# Fitting a minibinder to an AroM family protein

This site on an AroM family protein poses a mixed chemical problem. A strand offers backbone hydrogen bonds, prolines, valines and a methionine offer nonpolar surface beside it, and acidic side chains lie among them. An 89-residue minibinder has to suit all of these at once.

Target sequence: MKVGFVTIGQSPRVDVVPEIMPILGEDVEVLECGALDGLTLDEIRALAPKEGEYLLVTRLRDGTQVKLSRDKIVKRLQKCIDKLEKEVGVIGILCTGEFPELKSNKLLIEPSLLLLKTVEAISVRKLGVIIPDKKQIELTKRKWRDVVEEIKVEAVSPYTGNEEDLRRAAESVKDCDLIVLDCIGYSMKAKAIVRAVTGKPILLPRTLMARIIRELAEVLEL

Starting binder: MEMFFFRVIATHVDGKSDDELTVIVIPQELPELSDIAYAYVFNGGNVSTFQLRINPRELSDEEIAAAIERGLRKRHKRYSEYEFVDASR

In silico complex, binder last:
């Protein structure tokens, strides 16, 4: 079975795909495409967010963190989808950003929607949300406003933050009923640290998406 | 990050054309998954990844190449022959 992943950054995401491959299954082949593939560093800098724009955080192949404007990259994401949908039966977006414009003639999985719908479905009252950048706090509050009664938001980058910073963020949200690590960049190690501090249920978008794909894959393997 | 590099000439089943593949094998870092690695296959601007059940740290380049070839043959029916022309670590 072939599964496509589209990153807002550069492909391949060697920090993500190997971690979720065990969930996807041994016979899965993963095809990747990135919105920044083939761009020079200067062209990438031109995609940076201006004040008030929808800020997204990703990494380059060398591990460098970059910040992007959602509106400047969405057409590049669509080009990746158009390329991969010729080869795969399901496409996952490696970002928890909101992209209502994206479309495919194949199954398209957006982890932003998976997170929102999962939290809504399990009747969470007080939600903790950990995000990459403090400039995303107000966006995050708007994203979750109609899903939960109360929200606490803390910022620690999955790419530049350290474990001490993550533990402090986890302490701040430990009185919440459930915690979301609201970026594809948070690893299973990050989830383990937050769980150890809080003792609370944790949603990790990379693994949640992989489990949904695995659930669907039993049909697609036909 | 540990990486094992291979250059592969893959001949199409018609015998009249081939593709030059770059394959990067990246082992799983978790100790309990030490027999798991991932083959990243680059063909021009396209990348695909599949799992290998090996610990490449304990293998020769020839043994890793044999595992890559078995993985390619299982997944890519368009190729009939594989020639491993370079390897590095």
């Amino acid at each position: 079975m072939k599964v496509g992943f589209v990153t807002i950054g550069q492909s391949p995401r060697v920090d993500v795909v190997p971690e979720i491959m065990p969930i996807l299954g041994e016979d899965v082949e993963v095809l990747e495409c990135g919105a920044l593939d083939g761009l020079t560093l200067d062209e990438i800098r031109a995609l940076a967010p201006k004040e008030g724009e929808y800020l997204l955080v990703t990494r380059l192949r060398d591990g460098t963190q970059v910040k992007l404007s959602r509106d400047k990259i969405v057409k590049r994401l669509q080009k990746c989808i158009d390329k991969l949908e010729k080869e795969v039966g399901v496409i996952g977006i490696l970002c928890t950003g909101e992209f209502p414009e994206l479309k495919s003639n194949k199954l398209l999985i957006e982890p932003s929607l998976l997170l929102l719908k999962t939290v809504e479905a399990i009747s969470v009252r007080k939600l903790g949300v950990i995000i990459p950048d403090k400039k995303q706090i107000e966006l995050t509050k708007r994203k979750w406003r109609d899903v939960v009664e109360e929200i606490k938001v803390e910022a620690v980058s999955p790419y530049t933050g350290n474990e001490e910073d993550l533990r402090r963020a986890a302490e701040s949200v430990k009185d919440c009923d459930l915690i979301v690590l609201d970026c594809i960049g948070y690893s299973m190690k990050a989830k383990a640290i937050v769980r150890a501090v809080t003792g609370k249920p944790i949603l990790l978008p990379r693994t949640l998406m992989a489990r949904i794909i695995r659930e669907l894959a039993e049909v697609l393997e036909l | 990050m540990e990486m094992f590099f291979f250059r592969v000439i893959a001949t199409h089943v018609d015998g009249k054309s081939d593709d030059e593949l770059t394959v990067i094998v990246i082992p799983q870092e978790l100790p309990e998954l030490s027999d798991i690695a991932y083959a990243y296959v680059f063909n021009g601007g396209n990348v695909s990844t599949f799992q290998l059940r090996i610990n490449p740290r304990e293998l020769s380049d020839e043994e890793i190449a044999a595992a890559i070839e078995r993985g390619l043959r299982k997944r890519h029916k368009r190729y009939s022959e594989y020639e491993f022309v370079d390897a590095s670590r």

All structures and outcomes here are predictions from a structural model, plausible but untested by experiment. Each mutant is made from, and compared with, the template, meaning the best design so far. Residues belong to the binder unless identified as the target's.

## F50M

Problem: F50, on strand 4, only grazes target M21, V28 and E29. What follows when flexible methionine replaces its ring?

Solution: The mutant is expected to bind about as well, so the template stays. M50 makes no lasting contact, and the binder shifts, gaining packing on target D15 and P18 while losing hydrogen bonds to target E32 and K83. These changes may offset each other.

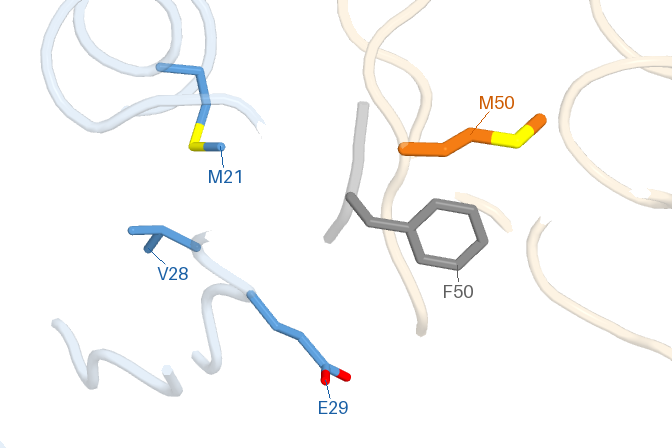
F50M beside target M21, V28 and E29, with the old side chain gray, the new one orange and target residues blue. Dashes in these pictures mark polar contacts in a single prediction; the description keeps to bonds found in a majority of the models.

## S48R and T49Y

Problem: On strand 4, S48 hydrogen-bonds to target E29 and touches target L31, while T49 pairs its backbone with target V30. How do two larger side chains fare?

Solution: A much weaker binder is expected, and neither replacement is kept. The model finds no reliable placement on the target. Added bulk may disrupt the strand pairing, but this mutant cannot separate the two effects.

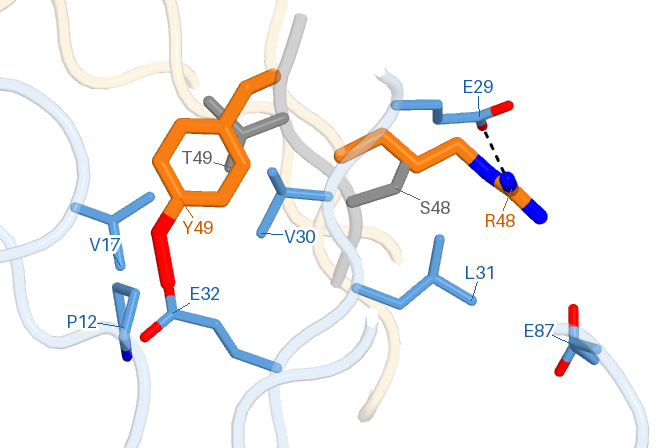
S48R and T49Y with nearby target residues, including V17, E29, V30 and L31.

## Y40V

Problem: Y40, on strand 3, rests against target P12 and V14. What does a small, branched valine do here?

Solution: This mutant is expected to be a much stronger binder and becomes the template. V40 touches only target P12, while T49 now reaches target V17. Removing the bulky ring probably lets the sheet settle against this nonpolar patch.

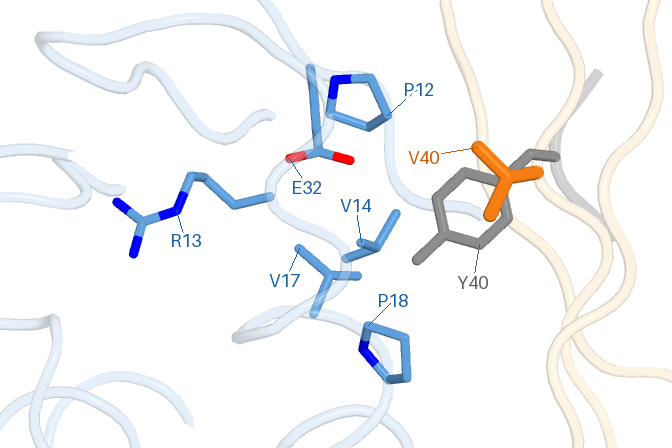
Y40V with nearby target residues, including P12, V14 and V17.

## M1Y

Problem: M1, in the terminal loop, lies against target V14. How does tyrosine compare?

Solution: The expectation is a weaker binder, so methionine stays. Y1 lies against target D15 instead, and trading a hydrophobic partner for a charged one is probably unfavorable.

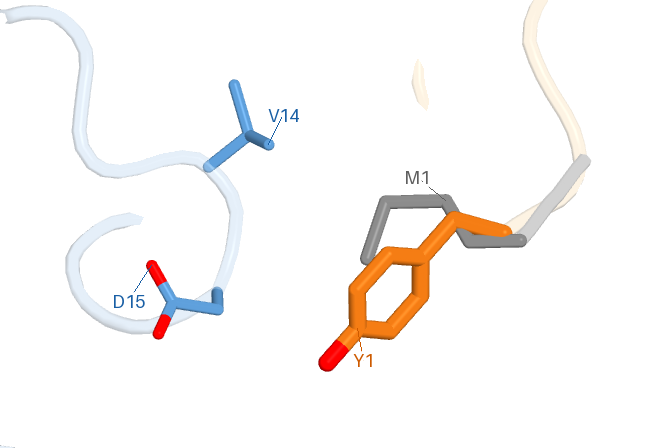
M1Y beside target V14 and D15.

## R75V

Problem: R75, in helix 1, makes only marginal contact with target E26 and E29. What happens with a short, uncharged valine?

Solution: The mutant is expected to be a much weaker binder and is set aside. No dependable complex emerges. Arginine's sparse contacts do not explain so large an effect, though its positive charge may complement this acidic stretch.

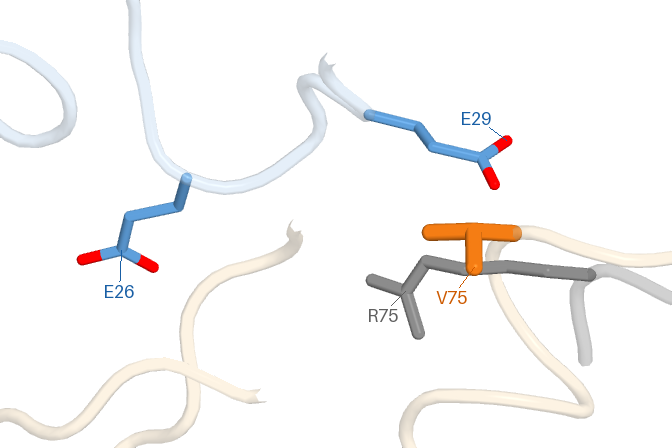
R75V beside target E26 and E29.

## V47M

Problem: V47, on strand 4, touches target P12 and E32 and shares a backbone hydrogen bond with the latter. What does a longer nonpolar side chain change?

Solution: Methionine is expected to give a far weaker binder, so V47 remains. The binding arrangement becomes uncertain. Valine's beta branching favors strands, and its compact shape may be needed where the backbones meet.

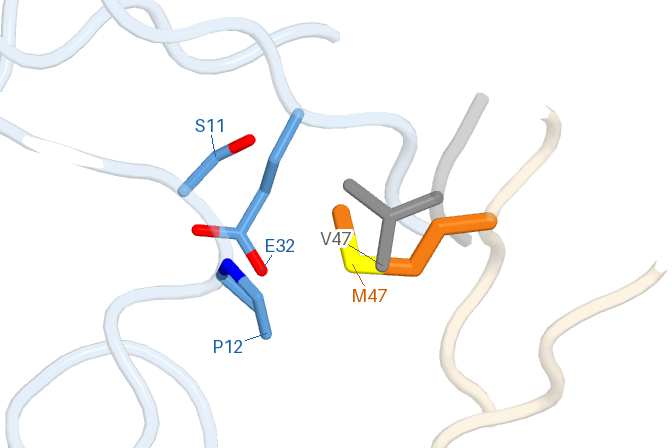
V47M beside target S11, P12 and E32.

## Y38S

Problem: Y38, on strand 3, covers target P18 and M21. What comes of shrinking it to serine?

Solution: A much stronger binder is expected, and Y38S joins the template. S38 still touches target P18. Q28 now hydrogen-bonds to that proline's backbone and meets target P22, while T49 reaches target M21. Although a hydrogen bond to target K83 and a contact with target L31 disappear, the freed space seems to let neighboring residues close in.

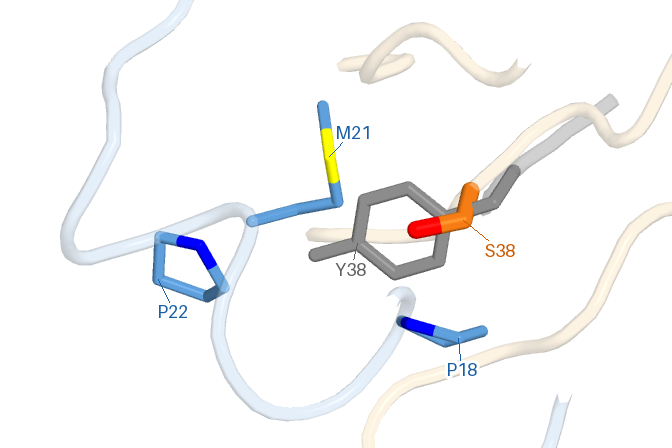
Y38S beside target P18, M21 and P22.

## L33Y

Problem: L33 sits in a loop and just brushes target P22. What does an aromatic ring do there?

Solution: Predicted binding is essentially unchanged, and the template keeps leucine. Y33 does settle against target P22, as rings often do with proline, but this contact apparently adds little by itself.

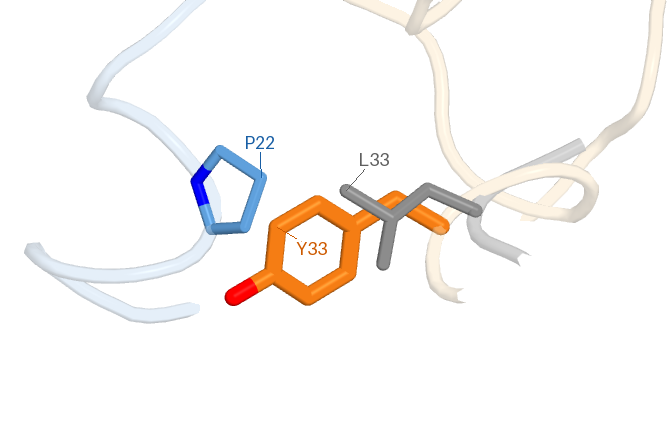
L33Y beside target P22.

## N46I

Problem: N46, on strand 4, hydrogen-bonds to target K83. How does isoleucine, whose side chain cannot make that bond, compare?

Solution: The mutant is expected to be neither a stronger nor a weaker binder, and N46 stays. I46 nestles against target L31, K83 and L84, and contacts elsewhere rearrange. Nonpolar packing may roughly repay the lost hydrogen bonding.

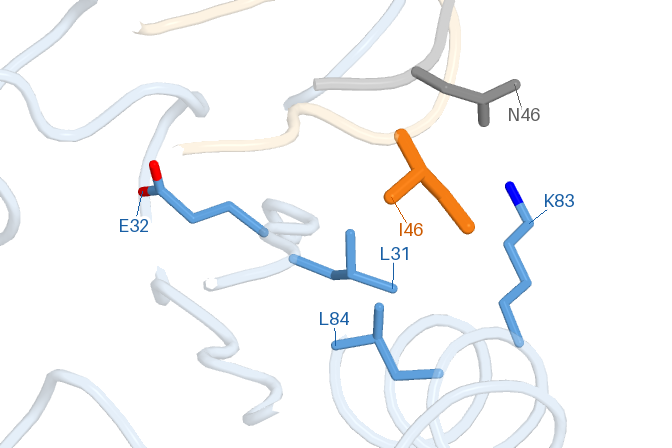
N46I beside target L31, E32, K83 and L84.

## S38L

Problem: S38, on strand 3, touches target P18. What happens when leucine faces this nonpolar helical surface?

Solution: This is expected to be a much weaker binder, so serine stays. L38 reaches target P18 and M21, but I26, Q28 and T49 lose their packing on target P18, P22 and V17, respectively. Despite some new contacts elsewhere, leucine probably props the surfaces apart, as tyrosine may have done.

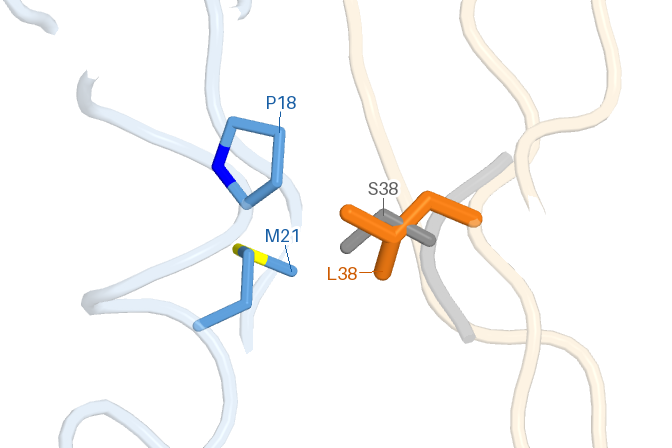
S38L beside target P18 and M21.

## L33Y and F42L

Problem: Loop residue L33 skims target P22, and F42, on strand 3, leans on target P12. What results from adding a ring at one and removing it at the other?

Solution: The pair is expected to make a stronger binder, and both enter the template. Y33 meets target P22 and L42 keeps target P12, while M3 and Q51 gain target V14 and M21, respectively. R75 loses a hydrogen bond to target E26. Since L33Y alone changed little, the smaller L42 probably improves the fit, alone or together with Y33.

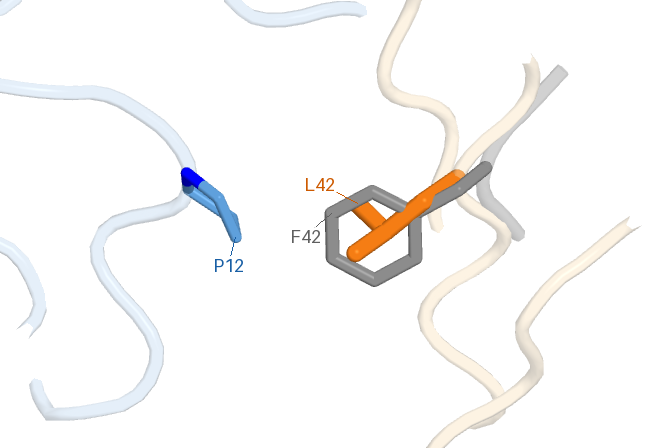
F42L beside target P12.

## S48T

Problem: S48, on strand 4, touches and hydrogen-bonds to target E29. What does threonine's extra methyl group do?

Solution: An equally strong binder is expected, more or less, and S48 is retained. T48 contacts target E29 and L31 but lacks the hydrogen bond, which looks like an even exchange.

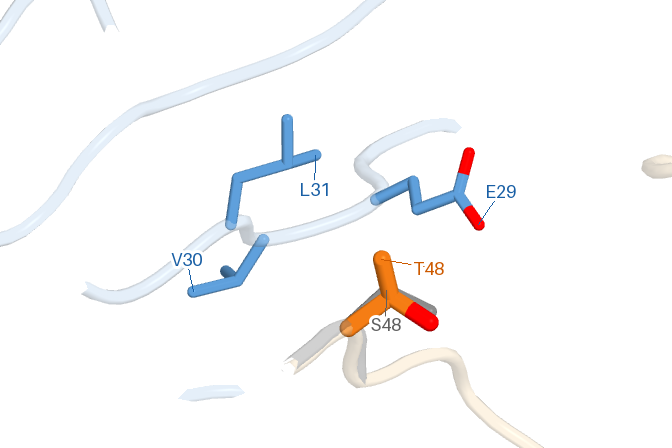
S48T beside target E29, V30 and L31.

## T49K

Problem: T49, on strand 4, sits against target V17 and M21 and pairs with the backbone of target V30. How does lysine fare?

Solution: The mutant is expected to be a far weaker binder and is dropped. The model cannot settle on a bound position. A long, charged side chain probably suits this nonpolar space poorly and disturbs the strand pairing.

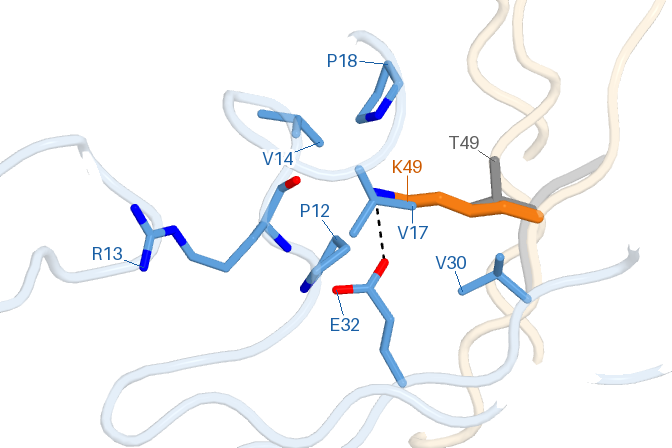
T49K with nearby target residues, including V17, P18 and V30.

## I26V and S48R

Problem: I26, on strand 2, contacts target V14 and P18, while S48 hydrogen-bonds to target E29. What follows from trimming the first and making the second positive?

Solution: Binding is expected to stay about level, and neither replacement is adopted. V26 retains only target P18. R48 forms salt bridges with target E29 and E87 and touches target L31, but approaches the like charge of target K2. Gains and losses may cancel. Arginine's acceptance here also points to T49Y as the likelier difficulty in the earlier pair, although the template differed.

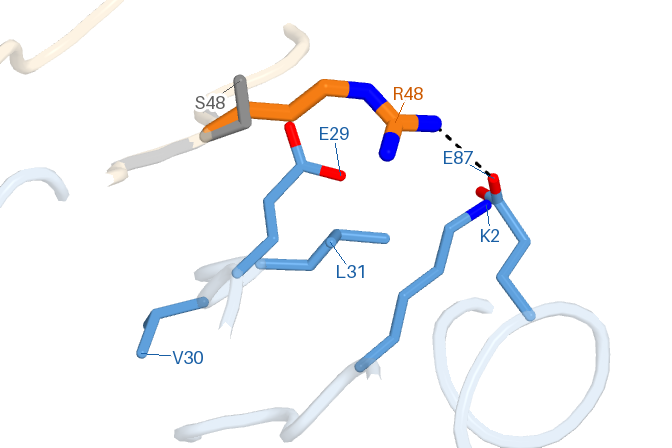
S48R with nearby target residues, including K2, E29, L31 and E87.

## Q51I

Problem: Q51, on strand 4, lies against target M21. What changes with a fully nonpolar isoleucine?

Solution: The mutant is expected to be a comparable binder, leaving Q51 in place. I51 touches target M21 and E26. Glutamine's carbon chain may already supply the packing that is useful here.

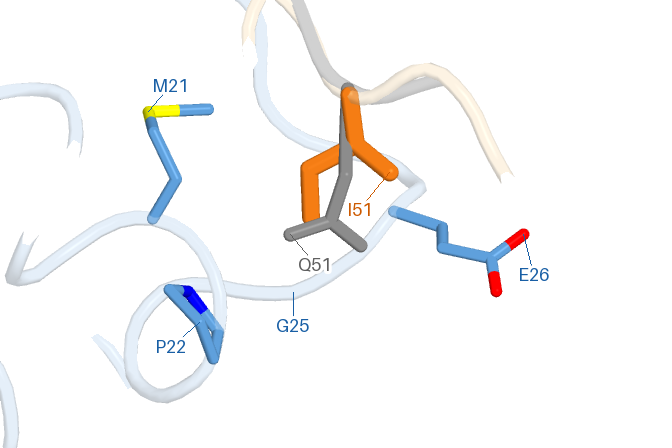
Q51I beside target M21, P22, G25 and E26.

## V40I

Problem: V40, on strand 3, rests on target P12. What difference does one more carbon make?

Solution: Expected binding hardly moves, and the template keeps valine. I40 reaches both target P12 and V14, as tyrosine did. This suggests that a compact shape matters more here than touching target V14.

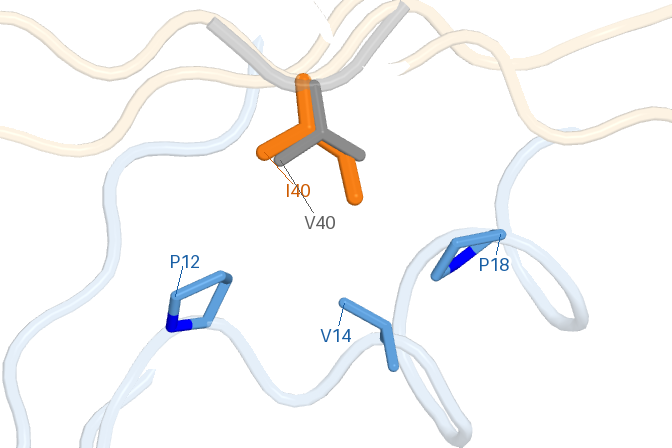
V40I beside target P12, V14 and P18.

## What this target wants from a binder

The best design carries L33Y, Y38S, Y40V and F42L, and is expected to be a much stronger binder than the starting one.

Final binder: MEMFFFRVIATHVDGKSDDELTVIVIPQELPEYSDIASAVVLNGGNVSTFQLRINPRELSDEEIAAAIERGLRKRHKRYSEYEFVDASR

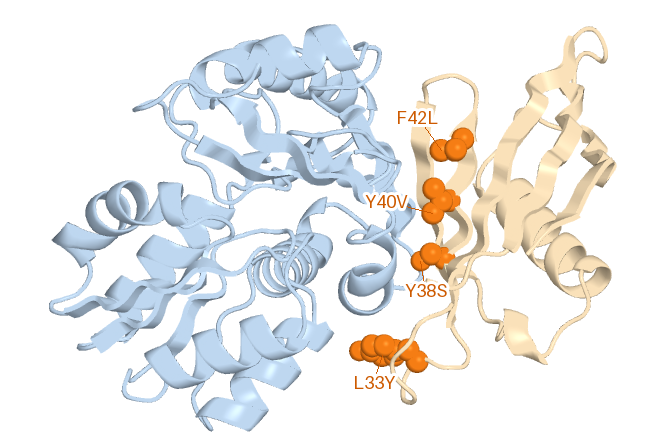
The final complex, with the target pale blue, the binder pale orange and side chains that differ from the start as orange spheres.

The predictions favor a strand that pairs with the backbones of target V30 and E32 through compact, beta-branched residues, T49 and V47. Beside it, they favor modest side chains facing target P12 and P18: serine at binder position 38, valine or isoleucine at 40, and leucine at 42, tested only alongside Y33. These appear to leave room for I26, Q28 and T49 to reach the target's helix.

Around this core, methionine is preferred to tyrosine at position 1, and arginine to valine at 75. R53 and H76 supply polar partners for target E26 and E29, though neither was varied. Binder positions 46, 48, 50 and 51 accept other side chains with little predicted change.

The predictions argue against bulk at 38, an aromatic ring at 40, and long side chains at 47 or 49. An added contact is worth little if it keeps neighboring residues from making theirs.